# Fitting a minibinder to a loop and helix of an SRPBCC protein

A proline marks this site. It sits in a loop of the target, an SRPBCC domain-containing protein from Pseudomonadota, near a helix bearing both acidic and nonpolar side chains. A 66-residue helical minibinder spans the two. Every structure below, and every gain, loss or tie, is a computational estimate rather than a measurement.

Target: METIDIHHDLNAPAETVWAFLENYADIQAWWPKDGPVDIDRVEIEGEGVGLIRHIYNHGMPNAVSEQLDYLDPANRTLKLSIVCDRPAGLLQYRATGKVTELNEDRCRLTYHSEFETEPGRVEEARGFLLAAYQLMFTGLEQAAQRQLA

Starting binder: MATFFEVFAILPKDDYEIFEKMLEYGHKKLGLSWREVMEIIYDAYKNGDEESKKIVEEMREEARKQ

Co-folded model of the target and the binder:
Amino acid sequence: METIDIHHDLNAPAETVWAFLENYADIQAWWPKDGPVDIDRVEIEGEGVGLIRHIYNHGMPNAVSEQLDYLDPANRTLKLSIVCDRPAGLLQYRATGKVTELNEDRCRLTYHSEFETEPGRVEEARGFLLAAYQLMFTGLEQAAQRQLA
Amino acid sequence: MATFFEVFAILPKDDYEIFEKMLEYGHKKLGLSWREVMEIIYDAYKNGDEESKKIVEEMREEARKQ
């Protein structure tokens, strides 16, 4: 079992950033629009806790499908897992995201992930995930700042 | 236009764990858009573009300092 523990401080209020993450079905509201990963479409299966977002990235034949496993608005915490078409040699992946307030204008997103990989692909999966998290942090900050402007 | 997936597929193994720091340096320090960073990395590794290779070596060097 491999893990990643990472955080990023965002120049946006915690409630604004959390609102984007809590709206699980609408990742396109915050994923970077000028970034290197274009999402062609998202298909939603289910509703509430247990819902799956099927993310179809441009140029990719299969979706990355992410299930919402846990949602706790009071503690601004969510958990998710990838349930099919796992990239970069991932076999299992689950993550916990938590938003904490630093002050009225800034927050911290803490992300803990646990994953398994095909033999010999740990470095590949880790590199893929770390880069994807950087895009997530960038997109959330941009989206929050666009909303407040 | 090279996507994240296309760039990642051609990365040398030595770059996997520094890739996100290479991206961060290109975007935040060099002032490149994410799209420009991806194109530069793709052109360096896929097409052998010499100007792109120089920039990528700068990205790799700086990423390893972190």

The proline is target P36, met by binder F4 from helix 1 and by W34 and M38 from helix 3. Binder F4, F5 and F8 gather around target F128, while binder helix 2 follows the target helix from E123 to A131. Each step edits the incumbent, meaning the best binder so far.

## 1. Y16M

It would seem that Y16M leaves predicted affinity lower. In helix 2, the binder's tyrosine lies against target E123 and E124, whereas the methionine variant cannot be placed reliably. A flexible chain may cover the carbon stems of those glutamates less well than a flat ring. Y16 stays.

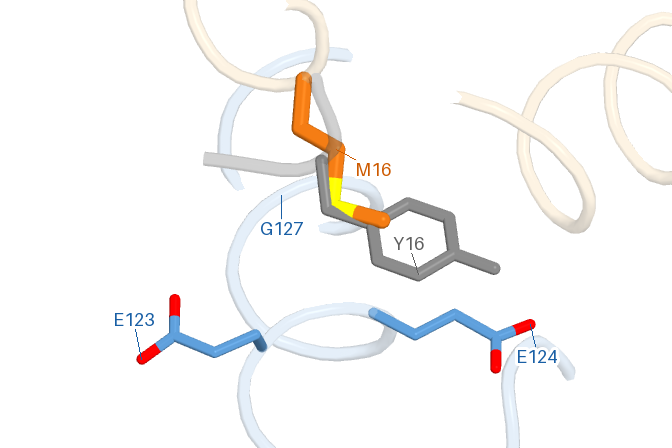
Y16M beside target E123, E124 and G127, with the old side chain gray, the new one orange and target residues blue. Each close-up shows one of several predicted models, with close polar atoms joined by dashes; some don't hold up in repeat predictions, and the text doesn't count them.

## 2. Y16H+W34E

Predicted affinity after Y16H+W34E: sharply reduced. Binder Y16 normally meets target E123 and E124, and W34 covers target P36 and L135. The variant has no dependable binding geometry. A carboxylate would suit that nonpolar patch poorly, but the smaller ring at 16 could also contribute. Neither edit is kept.

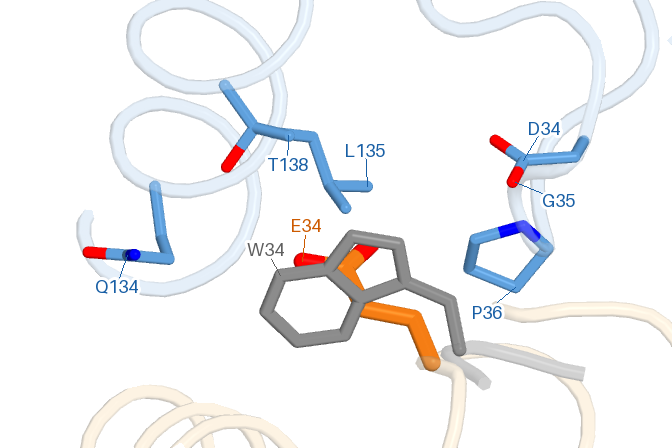
W34E, overlaid on the earlier pose, near target D34, P36 and L135.

## 3. E17R+E20S

Carrying E17R+E20S, the binder is predicted to be about as strong as the incumbent. In helix 2, arginine only grazes target E123, where E17 rests, while serine retains the contacts of E20 with target L130 and A131. Either these glutamates contribute little here or the edits offset each other. The incumbent stands.

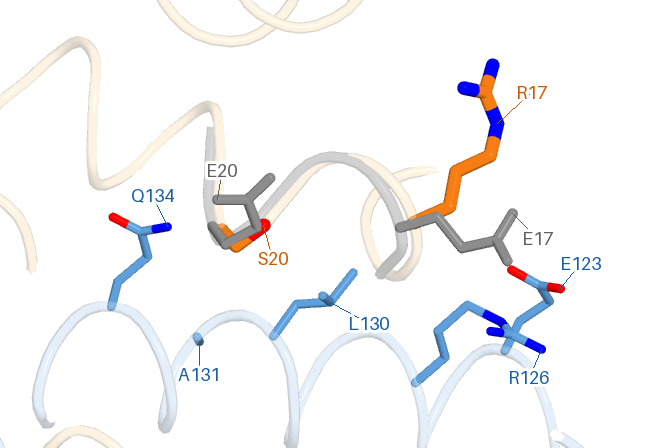
E17R+E20S with target E123, R126, L130 and A131.

## 4. Y16H+F19K

For the Y16H+F19K variant, computed affinity falls far below the incumbent's, and its placement is uncertain. Binder F19, also in helix 2, sits against target A131, where burying a lysine could be costly. Histidine again replaces the tyrosine beside target E123 and E124, so the blame cannot be assigned. Both edits are dropped.

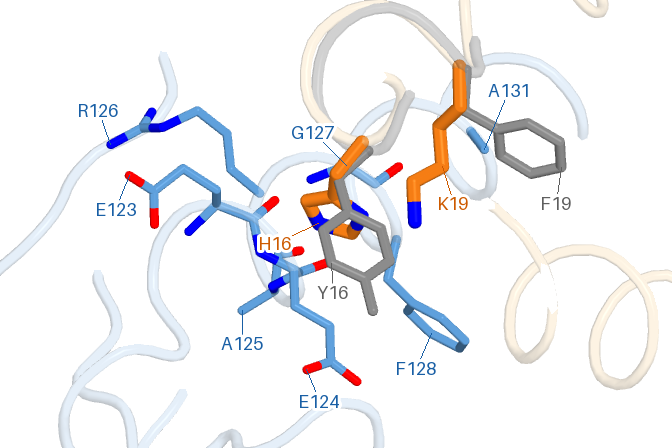
Y16H+F19K, overlaid on the earlier pose, near target E123, E124 and A131.

## 5. T3I

For the T3I variant, predicted affinity declines. Binder T3, in the loop before helix 1, only brushes target P36, and the variant yields no trustworthy complex. So faint a contact does not explain the loss. Threonine often caps the start of a helix, which isoleucine cannot do, but that is conjecture here. T3 remains.

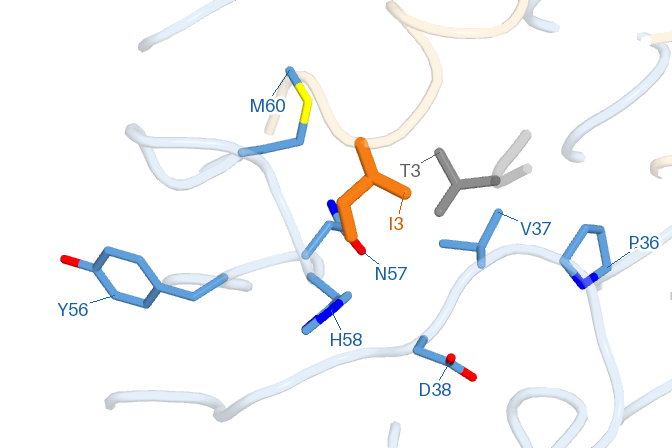
T3I, overlaid on the earlier pose, near target P36, N57 and H58.

## 6. F4M+F19I

It would seem that F4M+F19I leaves modelled affinity much lower. Binder F4 nestles among target P36, V37, F128 and A131, with a backbone hydrogen bond to P36, and F19 also reaches A131. Without these rings, no clear binding mode emerges. Both replacements are hydrophobic, suggesting that shape matters at one position or both. The pair is discarded.

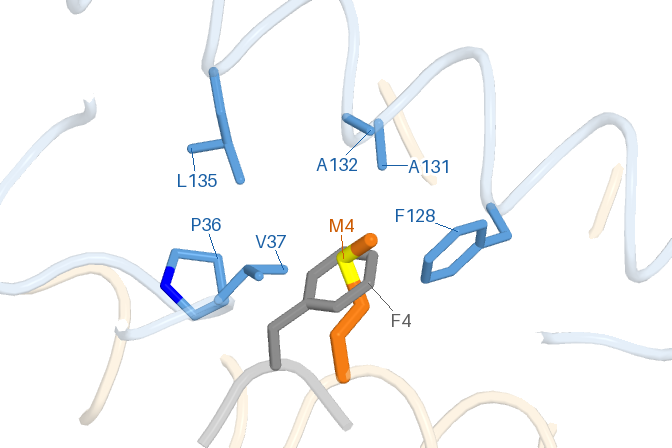
F4M among target P36, V37, F128 and A131.

## 7. Y16S

Computed affinity after Y16S: greatly reduced. Serine is probably too short to replace the tyrosine against target E123 and E124, although the variant's own contacts are unresolved. The loss exceeds that with methionine, consistent with a need for bulk here, and a hydroxyl alone seems no substitute. The incumbent is unchanged.

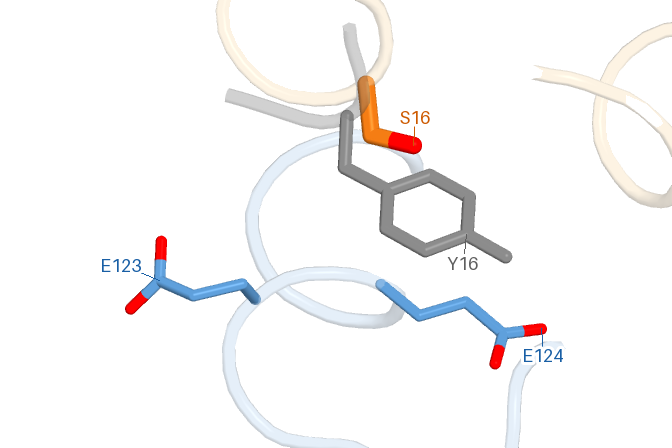
Y16S beside target E123 and E124.

## 8. F4N

Carrying F4N, the binder is expected to be far weaker than the incumbent, and it finds no convincing position on the target. This time the loss belongs to position 4 alone. A small, polar amide is presumably a poor replacement for a ring among target P36, V37, F128 and A131, all nonpolar. F4 is retained.

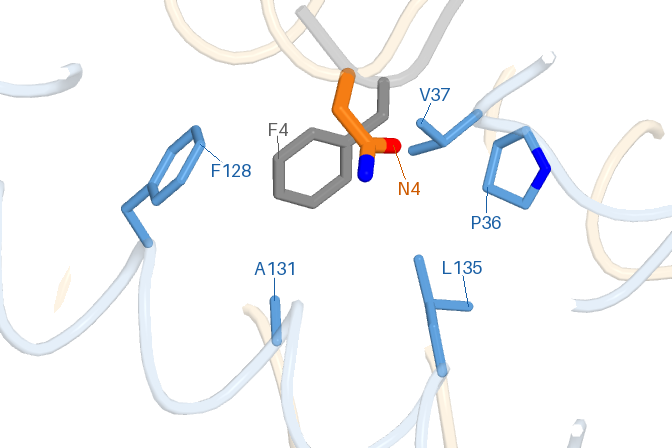
F4N, overlaid on the earlier pose, among target P36, V37, F128 and A131.

## 9. F5H

For the F5H variant, predicted affinity stays roughly level with the incumbent's. Histidine meets target N57, M60 and F128 just as phenylalanine does, so this partly polar spot appears to accept either ring. A backbone hydrogen bond also forms between binder R35 and target D34, without a net benefit. F5 stays.

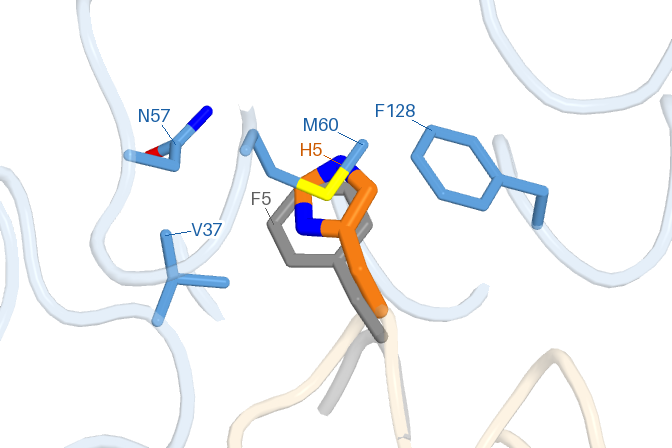
F5H with target V37, N57, M60 and F128.

## 10. T3W+F5S

For the T3W+F5S variant, computed affinity declines steeply, and the bound arrangement is unclear. Serine removes the ring that lies against target N57, M60 and F128, while tryptophan adds bulk where binder T3 hardly reaches target P36. Either could hurt, especially as T3I is unfavorable by itself. Neither goes forward.

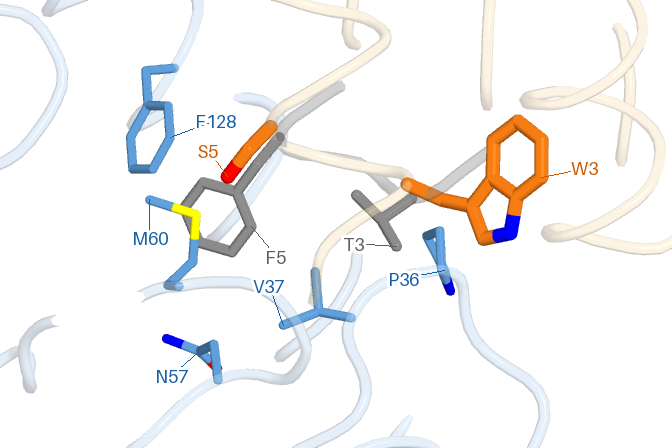
T3W+F5S, overlaid on the earlier pose, near target P36, N57, M60 and F128.

## 11. M38L

It would seem that M38L leaves predicted affinity higher. In helix 3, leucine makes less contact with target P36 than methionine does, so the local contact does not explain the gain.

Elsewhere, binder T3 now meets target G59, binder E17 reaches target R126, and binder L23 settles against P36. Binder F4 loses its hydrogen bond to P36 and its contact with target F128, and binder F19 leaves target A131. The branched leucine may let the helices seat more favorably overall. M38L enters the incumbent.

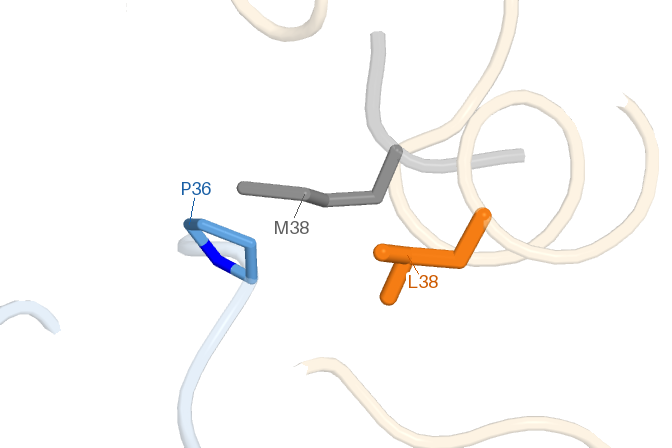
M38L beside target P36.

## 12. Y16F

Predicted affinity after Y16F: improved. Phenylalanine rests on target E123 and E124 as tyrosine does, so the contacts offer no direct explanation. Together with the methionine and serine results, this suggests that the ring does the useful work, while the hydroxyl may cost something to strip of water. Y16F is carried forward with M38L.

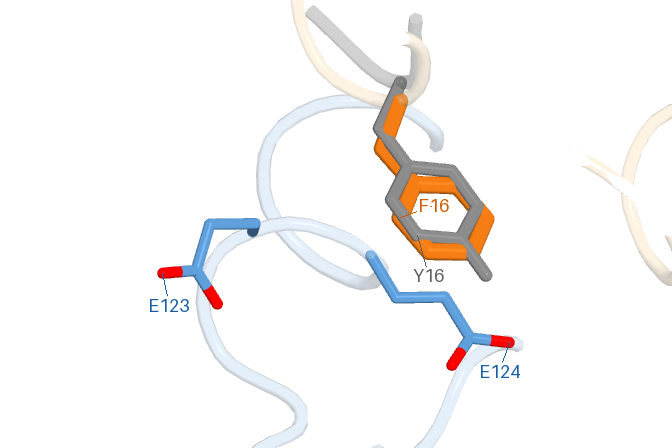
Y16F beside target E123 and E124.

## 13. E17R

Carrying E17R, the binder is predicted to be far weaker than the incumbent. Binder E17 lies against target E123 and R126, but arginine merely skims E123, and the binder shifts. The binder's T3 and L23 part from target G59 and P36, respectively, and its W34 loses a hydrogen bond to the backbone of target D34. Binder F4, F19 and E20 regain target F128, A131 and L130, respectively.

Repulsion from target R126 is a plausible cause. The same edit may be tolerated in step 3 because position 17 does not yet lean on R126 there, or because E20S accompanies it. E17R is rejected.

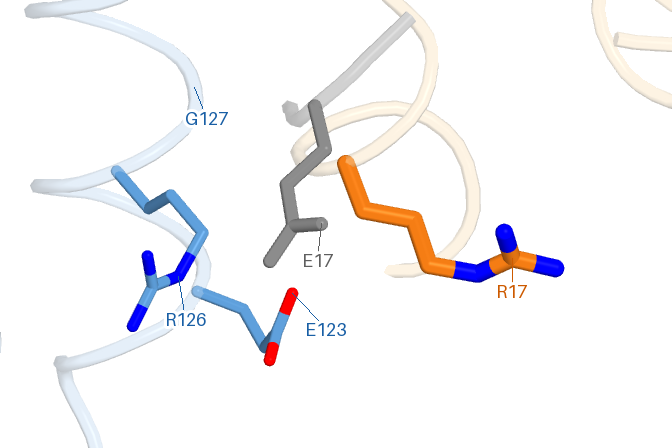
E17R with target E123, R126 and G127.

## 14. F4S

For the F4S variant, modelled affinity falls far below the incumbent's. Binder F4 now touches target P36, V37 and A131, and with serine there is no reliable fit. As with asparagine, a small polar group probably leaves this nonpolar space unfilled. The ring seems important even without its contact to target F128, and it stays.

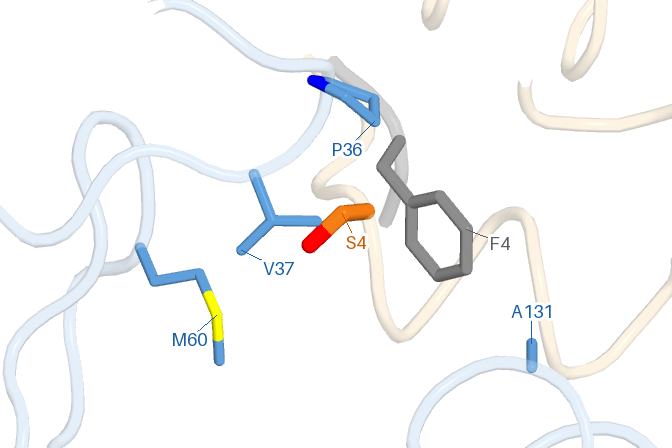
F4S with target P36, V37, M60 and A131.

## 15. F4A+L38F

For the F4A+L38F variant, predicted affinity declines heavily, with no well-defined complex. Alanine removes the ring facing target P36, V37 and A131, while phenylalanine could crowd the spot where binder L38 just reaches P36. Earlier steps make F4A the likelier cause, but L38F is never tested alone. Both are set aside.

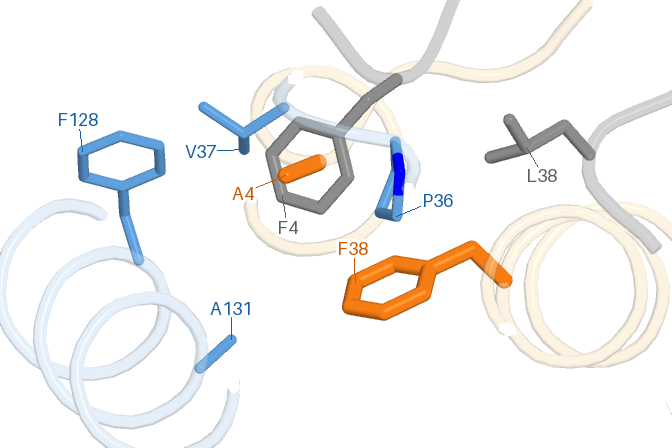
F4A+L38F near target P36, V37, F128 and A131.

## 16. E17L+E20Y

It would seem that E17L+E20Y leaves computed affinity higher. Leucine at binder position 17 keeps the contact with target R126 and gives up target E123. Tyrosine at 20 keeps the glutamate's contacts with target A131 and Q134 and extends to L135. Removing negative charge near E123 and covering more nonpolar surface could both help, though their shares cannot be separated. Both edits are kept.

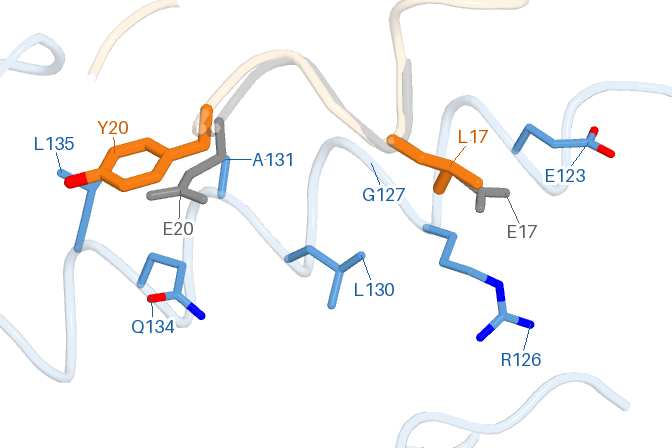
E17L+E20Y with target E123, R126, A131, Q134 and L135.

## What this target wants

The best design overall carries Y16F+E17L+E20Y+M38L. It is predicted to bind far better than the start, and its interface is modelled with confidence.

Final binder: MATFFEVFAILPKDDFLIFYKMLEYGHKKLGLSWREVLEIIYDAYKNGDEESKKIVEEMREEARKQ

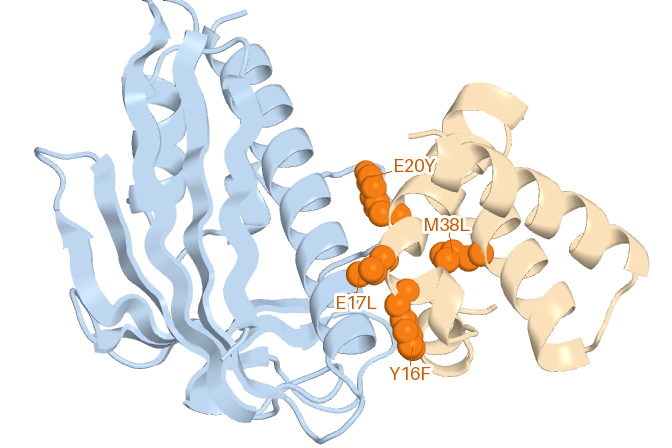
The whole final complex, with the target pale blue, the binder pale orange and side chains that differ from the start as orange spheres.

The predictions most clearly favor phenylalanine at binder position 4, against target P36, V37 and A131, and at 16, against target E123 and E124. Position 5 accepts phenylalanine or histidine beside target N57, M60 and F128. Binder F8 lies over target E124, G127 and F128, though it is never varied.

Along the target helix, the predictions prefer binder L17 and Y20, as a pair, to the original glutamates. Around target P36, they prefer leucine to methionine at binder position 38, with L23 and W34 making the closer contacts. W34 also hydrogen-bonds to the backbone of target D34 and looks worth preserving, although its contribution is never isolated.

They disfavor small polar residues at binder positions 4 and 16, methionine at 16, isoleucine at 3, and arginine at 17 once that position lies against target R126.